Client: My target is a PemK/MazF family toxin from a type II toxin-antitoxin system in Micrococcales. The site spans strands, loops and a helical segment, and the binder is an antibody Fv.

Target sequence: MTTMPDPQPGELWWAYLDPAVGCEQGGRRPIVVISSRRYLKTVDTLLISVPVTSVDRGWPNHVPLTGQSDVVGWAVTEQPRVLSRDRLSTPAGQVSTECLKLIRQWVHESVSD

Starting design: VH: QVQLQQSGAELVKPGASVKLSCKASGYTFTSHVMHWVKQRPGQGLEWIGEIFPRIGATNYNQIFEGKATLTVDKSSTTAYLQLSSLTSEDSAVYYCARQHTRALAMDYWGQGTSVTVSS VL: DIVMTQSPSSLTVTAGEKVTMTCKSSQSLLKGEFPTNSLTWYQQIPGQPPKLLIYWTSTRQSGVPDRFTGSGSGTDFTLTISSVQAEDLAVYYCQNFHNNLFTFGVGTKLELK

Backbone model:
């Protein structure tokens, strides 16, 4: 019997992100799982994510969701966030392989010189 | 078998509070959002709010803020709806309903609890 | 807030007839916060709780007969019953999720002659 979500890379999930402060994306919103499969096997209580916004600001690093996503929105790649898997409520589909690569590329740009 | 068993009918006076219960069985209680829905006689359905039992997070329809409070007890797999400052407008059947595994929809509903507010 | 308008308010038909009822939202479900194709239909037999029929506009819940068909997009959605049976006597409600709010239509009552 499992009470914990088993997220996979590129999956979308509805999540509860509060509390949030300042410019952080908060509230109930979709997130994209960007963790590798190895990370998810090793660290079974956490995941690395980017939140989804419904507002198109036209920024290159706000990546439109493609694939089998249940929602329309943009991945906010400058706000990667470690979440407890406890925050995940409902699956919301899967982004395409190409979309996940682009999201990860922008996150990499945020953490590498 | 998924089952949501709600508490019995309530006859209460204006100004009082009431706490309704919804006992869940047949599924992992902490894996599904729980919703509460109001239905007045001869009228449609009105979403009150939701609670995610794993972490206790809630969202309310704005018109029920201050009126309704949602809580859960994970150890008894029971969800609660508390209604405060009751008026005749609160007389209704109240349903708990489980959110679907993959959708923004409610796939299993309790039998409903009738609340009657009378002077 | 979004208003869900269902028409007709009631229908009286003969068993075996095809029935179509509509649900119209005051705002497109493809716009707003986290737009989704997330229009849901419920059946409520008198004295019973609502029962899920269709979610994601056109996906039948397990155990729902294939005579029930949902369709639509944006603001206009339909539920069709291809050949009405006696057990289909009920009120039918649509429901959406829009701007983090679940909203129900006022219902369409189906009666048999």
């Amino acid at each position: 019997m499992t009470t914990m979500p088993d997220p996979q890379p590129g999956e979308l999930w509805w999540a509860y992100l509060d509390p949030a402060v300042g410019c952080e994306q908060g509230g109930r919103r979709p997130i994209v799982v960007i963790s590798s499969r190895r990370y998810l096997k090793t660290v079974d209580t956490l995941l690395i994510s980017v939140p989804v916004t419904s507002v198109d600001r036209g920024w290159p690093n706000h990546v439109p969701l493609t694939g089998q996503s249940d929602v329309v929105g943009w991945a906010v790649t400058e706000q990667p966030r470690v979440l407890s898997r406890d925050r995940l409520s409902t699956p919301a589909g899967q982004v395409s392989t190409e979309c996940l690569k682009l999201i990860r590329q922008w996150v990499h740009e945020s953490v590498s010189d | 078998q998924v089952q949501l068993q709600q508490s019995g009918a309530e006859l209460v006076k204006p100004g009082a509070s009431v706490k309704l219960s919804c006992k869940a069985s047949g599924y992992t209680f902490t894996s599904h959002v729980m919703h509460w829905v109001k239905q007045r006689p001869g009228q449609g359905l009105e979403w009150i709010g939701e609670i995610f039992p794993r972490i206790g997070a809630t969202n309310y329809n704005q018109i029920f803020e201050g009126k309704a409070t949602l809580t859960v007890d994970k150890s008894s797999t029971t969800a609660y709806l508390q209604l405060s400052s009751l008026t005749s407008e609160d007389s209704a059947v109240y349903y708990c309903a489980r959110q679907h595994t993959r959708a923004l929809a409610m796939d299993y509903w309790g039998q409903g609890t009738s609340v009657t507010v009378s002077s | 807030d979004i208003v869900m308008t269902q028409s007709p308010s009631s229908l009286t038909v003969t068993a075996g007839e095809k029935v179509t009822m509509t649900c119209k939202s005051s705002q497109s479900l493809l716009k707003g916060e986290f737009p989704t194709n997330s229009l849901t239909w419920y059946q409520q037999i008198p004295g019973q709780p609502p029962k899920l029929l269709i979610y994601w506009t056109s996906t039948r819940q397990s155990g729902v007969p294939d005579r029930f068909t949902g369709s639509g997009s944006g603001t206009d959605f339909t539920l069709t019953i291809s050949s009405v049976q006696a057990e289909d006597l009920a009120v039918y409600y649509c429901q959406n999720f829009h701007n983090n709010l679940f909203t129900f239509g006022v219902g369409t009552k189906l009666e048999l002659k």

Consultant: All structures and binding outcomes here are computed predictions, not measurements. Numbering is sequential along each chain. Binder residues carry VH or VL; unlabelled residues are the target's.

Client: Does VH L104W improve binding, or is it a liability?

Consultant: Neither; it's predicted to be neutral. In CDR-H3, the leucine rests against target Trp14, and tryptophan also reaches Arg28. VH Arg102 gains a salt bridge to Asp70, while VH Gln99 loses its hydrogen bond to Thr90, perhaps an even trade. The starting sequence remains the working design.

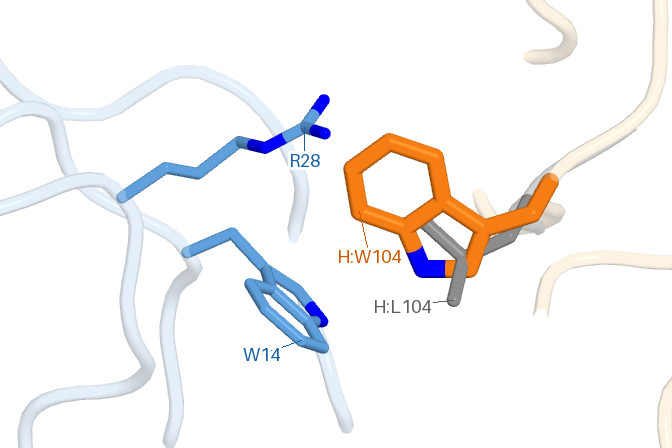
VH L104W beside Trp14 and Arg28, with the old side chain gray, the new one orange and target residues blue. Throughout, dashed lines are the polar contacts of just the one model drawn; a bond that most other predictions lack is treated as absent in the text.

Client: Can you tell me whether VH E50W improves or worsens binding?

Consultant: It greatly worsens predicted binding. This CDR-H2 glutamate hydrogen-bonds to target Tyr16 and forms a salt bridge with Arg28. The tryptophan variant cannot be placed reliably, plausibly because a bulky, uncharged ring disrupts that polar arrangement.

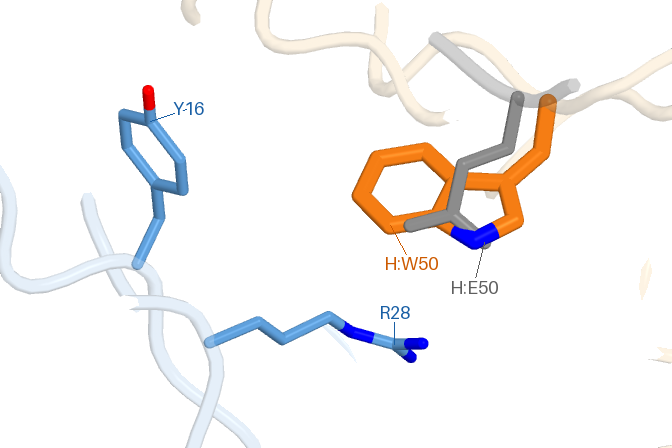
VH E50W with target Tyr16 and Arg28.

Client: What does VH R54Y do to binding?

Consultant: It weakens modelled binding sharply. The CDR-H2 arginine hydrogen-bonds to the target backbone at Thr3, Asp86 and Leu88, and lies against Pro5. Tyrosine engages only Asp86; its rigid ring may fit poorly where a flexible chain can follow the backbone.

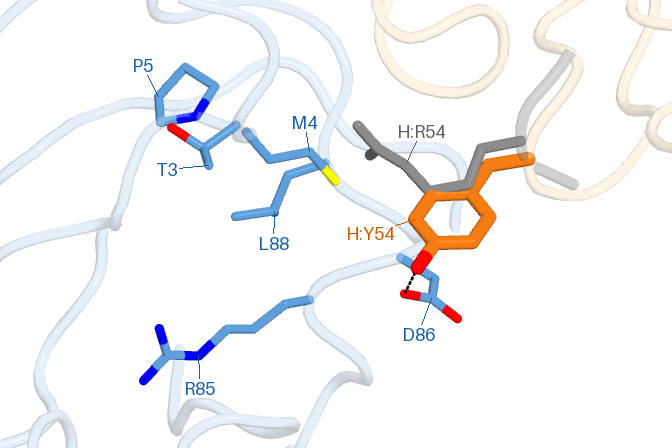
VH R54Y with target Thr3, Pro5, Asp86 and Leu88.

Client: Is binding preserved in the VL E33D+P35I variant?

Consultant: Preserved and improved, by prediction. In CDR-L1, the shorter aspartate hydrogen-bonds to target Ser54, which glutamate only grazes. Isoleucine gives up proline's packing and backbone hydrogen bond with Val72, just brushing Asp70 and Val71, while VH Arg102 gains a salt bridge to Asp70. Neither substitution can be credited alone, and both enter the working design.

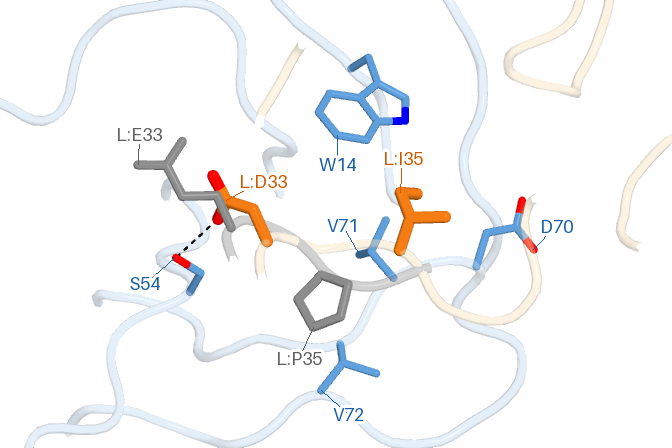
VL E33D+P35I with target Ser54, Asp70, Val71 and Val72.

Client: Does VH R102F help or hurt?

Consultant: Neither, in the model. Phenylalanine in CDR-H3 loses the salt bridge to target Asp70, keeps contact with Pro91 and adds Pro5. Nonpolar packing may offset the lost charge pair, though other contacts shift too. Arginine stays.

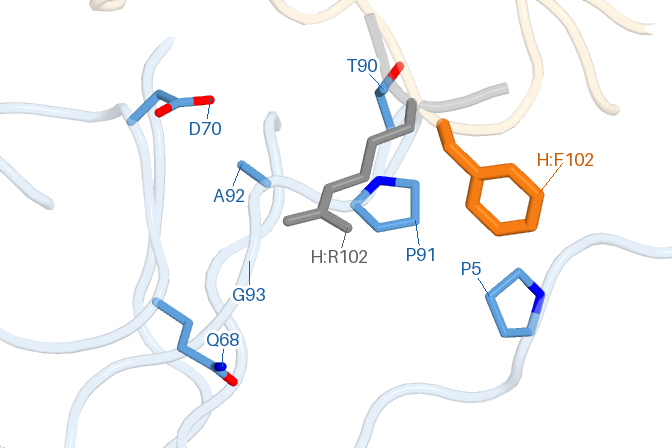
VH R102F with target Pro5, Asp70 and Pro91.

Client: Is the VH T28L+F52D variant a stronger binder than the working design?

Consultant: No, it's predicted to be far weaker, with no dependable binding geometry. Beforehand, VH Thr28 touches target Thr3, and VH Phe52 nestles against Tyr16, Leu88 and Ser89. Replacing that aromatic ring with a small, charged group is the likelier cause, but the pair leaves this unproven.

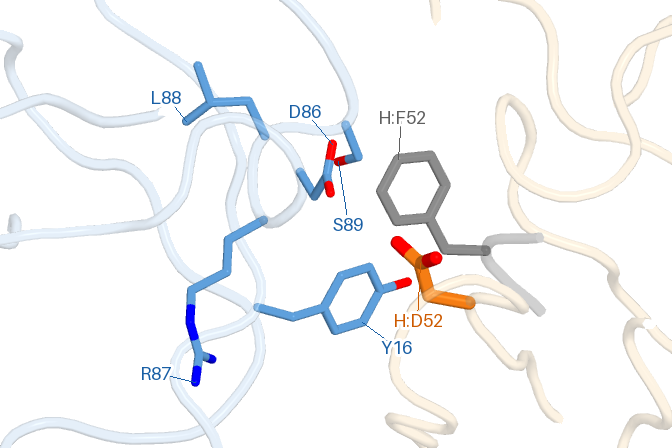
VH F52D with target Tyr16, Leu88 and Ser89.

Client: Does VH R54S + VL F102R improve binding, or is it a liability?

Consultant: Neither; predicted binding is level, so the pair isn't kept. Serine retains a hydrogen bond to the target's Asp86 backbone but loses Pro5 and Leu88. In CDR-L3, arginine puts a like charge near Arg28, which phenylalanine only skims. VH position 54 may accept a small polar residue better than a ring, although new packing elsewhere could be compensating.

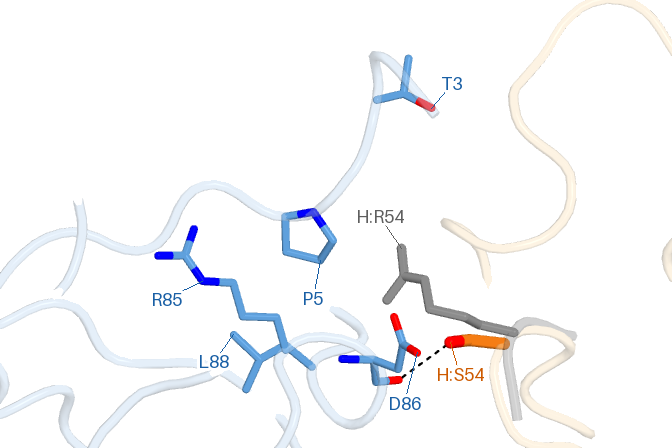
VH R54S with target Pro5, Asp86 and Leu88.

Client: Can you tell me whether VH Q99E improves or worsens binding?

Consultant: It improves predicted binding. This CDR-H3 residue exchanges a hydrogen bond to target Thr90 for a salt bridge with Arg28, already paired with VH Glu50. Adding charge without bulk probably suits that arginine. VH Val33 also gains contact with Tyr16, while VL Asp33 loses its bond to Ser54 and VL Phe97 leaves Arg28. The substitution joins the working design.

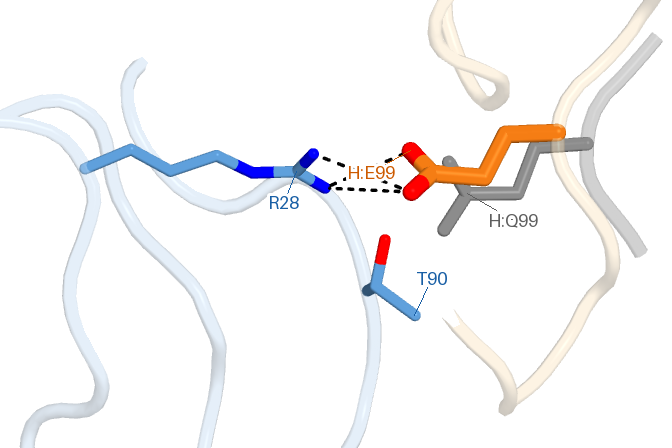
VH Q99E with target Arg28 and Thr90.

Client: What does VH E50L do to binding?

Consultant: It weakens computed binding. Leucine leans on target Tyr16 but supplies neither the hydrogen bond nor the Arg28 salt bridge. Apparently VH Glu99 cannot stand in for the missing acid.

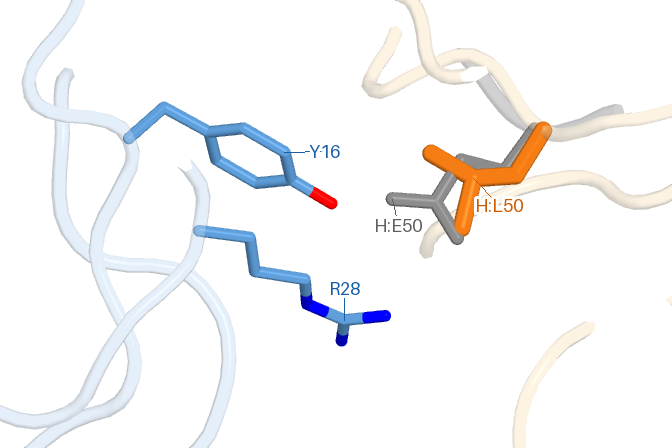
VH E50L with target Tyr16 and Arg28.

Client: Is binding preserved in the VH S31L + VL G32Q variant?

Consultant: No, it's predicted to be reduced. In CDR-H1, leucine packs against target Thr3, where serine only grazes Thr3 and Ser89. In CDR-L1, glutamine loses glycine's faint touch on Ser54. These small changes don't explain the decline.

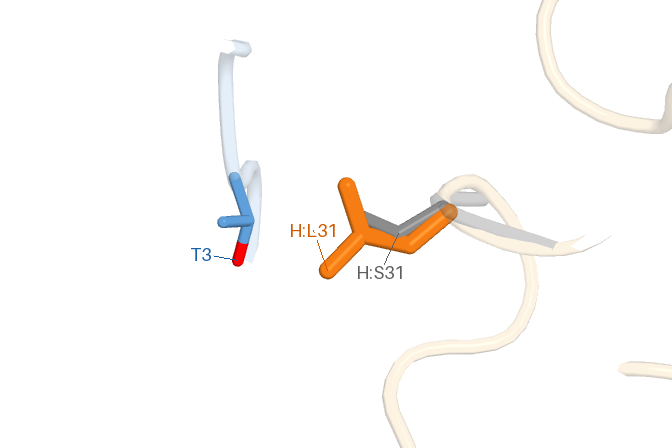
VH S31L with target Thr3.

Client: Does VH E50M help or hurt?

Consultant: It hurts predicted binding. Methionine lies along target Arg28 without glutamate's salt bridge or Tyr16 hydrogen bond, and VL Asn100 loses its bond to the Arg28 backbone. Even a flexible replacement falls short, suggesting that the carboxylate itself matters.

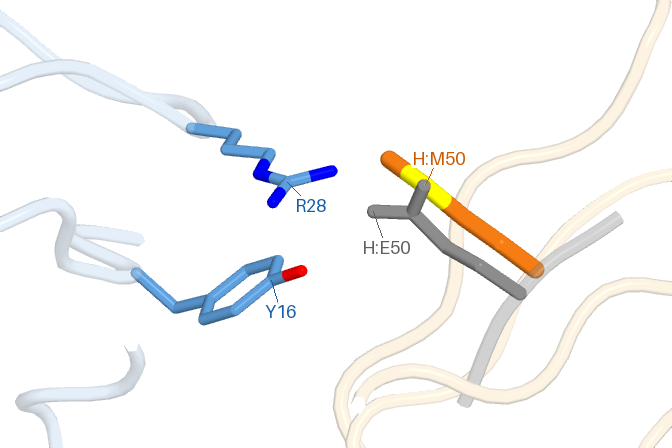
VH E50M with target Tyr16 and Arg28.

Client: Is the VH T28G variant a stronger binder than the working design?

Consultant: No, it's modelled as equivalent. Glycine drops the CDR-H1 contact with target Thr3, which therefore seems dispensable. That supports suspecting VH F52D in the earlier pair. Threonine stays.

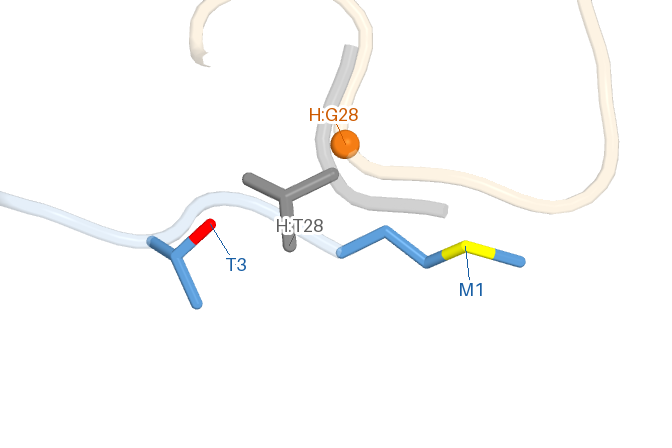
VH T28G with target Met1 and Thr3.

Client: Does VH N59I improve binding, or is it a liability?

Consultant: Neither; it's expected to be neutral and isn't kept. Isoleucine in CDR-H2 settles against target Tyr16 and Arg28, which asparagine hardly reaches, while VH Thr28 loses Thr3. Extra packing here brings no evident benefit.

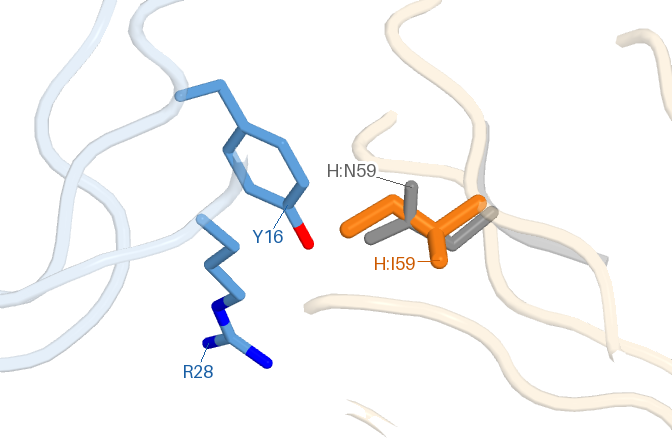
VH N59I with target Tyr16 and Arg28.

Client: Can you tell me whether VH I55D+R102K improves or worsens binding?

Consultant: It worsens predicted binding severely. The CDR-H2 isoleucine covers target Asp86 and Arg87; aspartate contacts only Asp86, where like charges may repel. Lysine forfeits arginine's salt bridge to Asp70 and merely brushes Thr90, and VL Trp56 also loses Asp70. Either substitution could contribute.

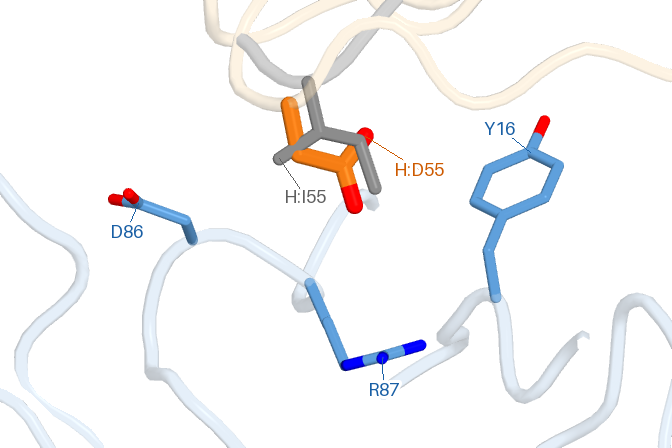
VH I55D with target Tyr16, Asp86 and Arg87.

Client: What does VH R102Y + VL G32Q do to binding?

Consultant: It weakens modelled binding. Tyrosine trades the salt bridge with target Asp70 for contact with Pro91, while glutamine, like glycine, only skims Ser54. Both variants containing VL G32Q fare worse, and phenylalanine is tolerated at VH position 102, so CDR-L1 may need glycine's backbone freedom. Neither pair isolates that effect.

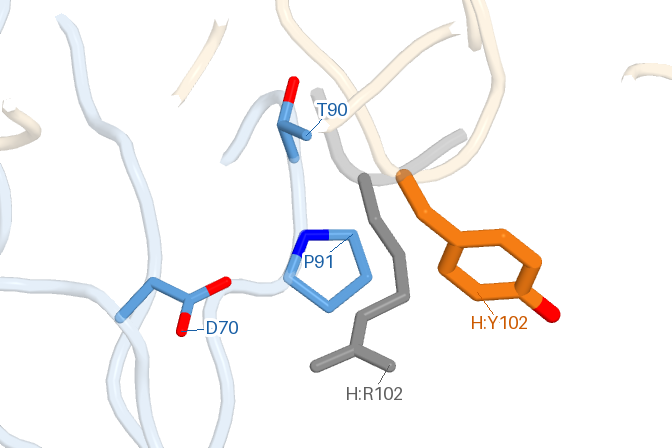
VH R102Y with target Asp70, Thr90 and Pro91.

Client: Is binding preserved in the VH I55T variant?

Consultant: No, it's predicted to be greatly reduced. Threonine keeps contact with target Asp86 but loses Arg87, just as aspartate does. Since threonine is uncharged, the shared problem is probably lost hydrophobic bulk.

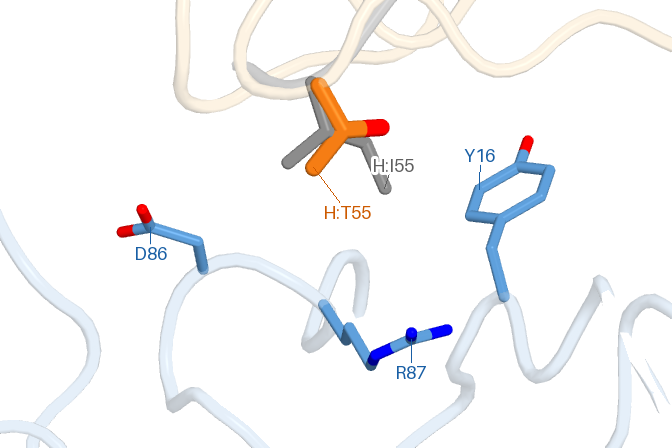
VH I55T with target Tyr16, Asp86 and Arg87.

Client: Does VL F34R+N100E help or hurt?

Consultant: It hurts, by prediction. The CDR-L1 phenylalanine sits among target Trp14, Arg29, Pro30, Val52, Thr53, Ser54 and Val71, with a backbone hydrogen bond to Val72. Arginine only grazes Ser54 and Val72. In CDR-L3, glutamate keeps asparagine's bond to the Arg28 backbone and adds contact with Gly27, so the lost ring is the likelier cause.

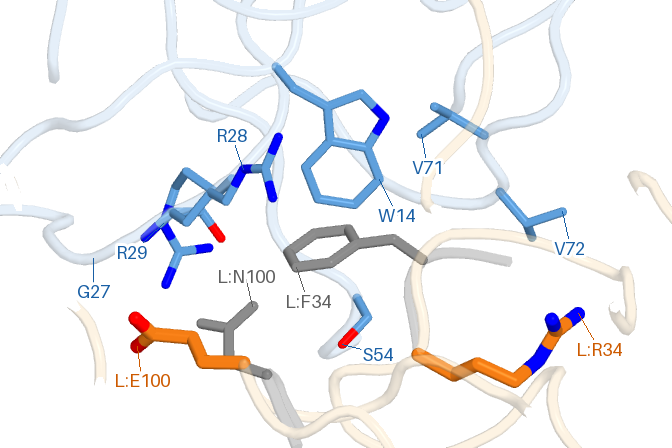
VL F34R+N100E with target Trp14, Gly27, Arg28, Ser54 and Val72.

Client: Which design comes out best overall?

Consultant: The one carrying VH Q99E and VL E33D+P35I. It is predicted to bind far better than the start, with a confidently modelled interface in which VL Ile35 rests against target Trp14.

Final design: VH: QVQLQQSGAELVKPGASVKLSCKASGYTFTSHVMHWVKQRPGQGLEWIGEIFPRIGATNYNQIFEGKATLTVDKSSTTAYLQLSSLTSEDSAVYYCAREHTRALAMDYWGQGTSVTVSS VL: DIVMTQSPSSLTVTAGEKVTMTCKSSQSLLKGDFITNSLTWYQQIPGQPPKLLIYWTSTRQSGVPDRFTGSGSGTDFTLTISSVQAEDLAVYYCQNFHNNLFTFGVGTKLELK

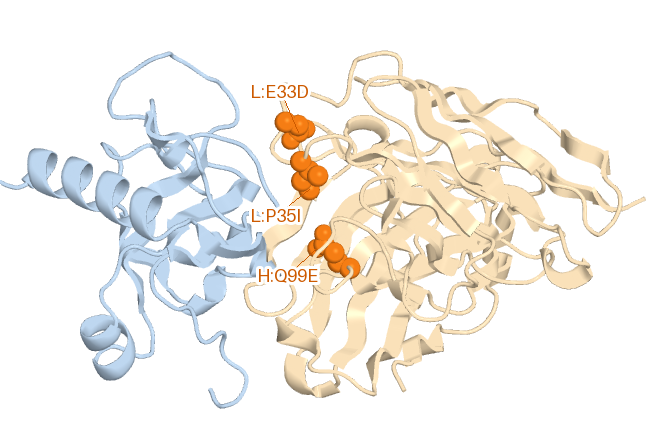
The final complex, with the target pale blue, the binder pale orange and the side chains that differ from the start as orange spheres.

Client: What does this target want from a binder?

Consultant: The predictions favor glutamates at VH positions 50 and 99, both pairing with target Arg28 and the former also hydrogen-bonding to Tyr16. Around them, they favor substantial nonpolar side chains: VH Phe52 against Tyr16 and Leu88, VH Ile55 across Asp86 and Arg87, and VL Phe34 among Trp14, Pro30 and Val52. The evidence for both phenylalanines comes from paired substitutions, as does that for keeping VL Gly32, VL Asp33 and VL Ile35. VH position 54 suits a residue that hydrogen-bonds to the target backbone, arginine or possibly serine.

They disfavor nonpolar replacements for VH Glu50, tyrosine at VH position 54, small polar residues at VH position 55, and probably charges in place of either phenylalanine. VH positions 28, 59, 102 and 104 each tolerate a substitution, but added packing alone brings no predicted gain.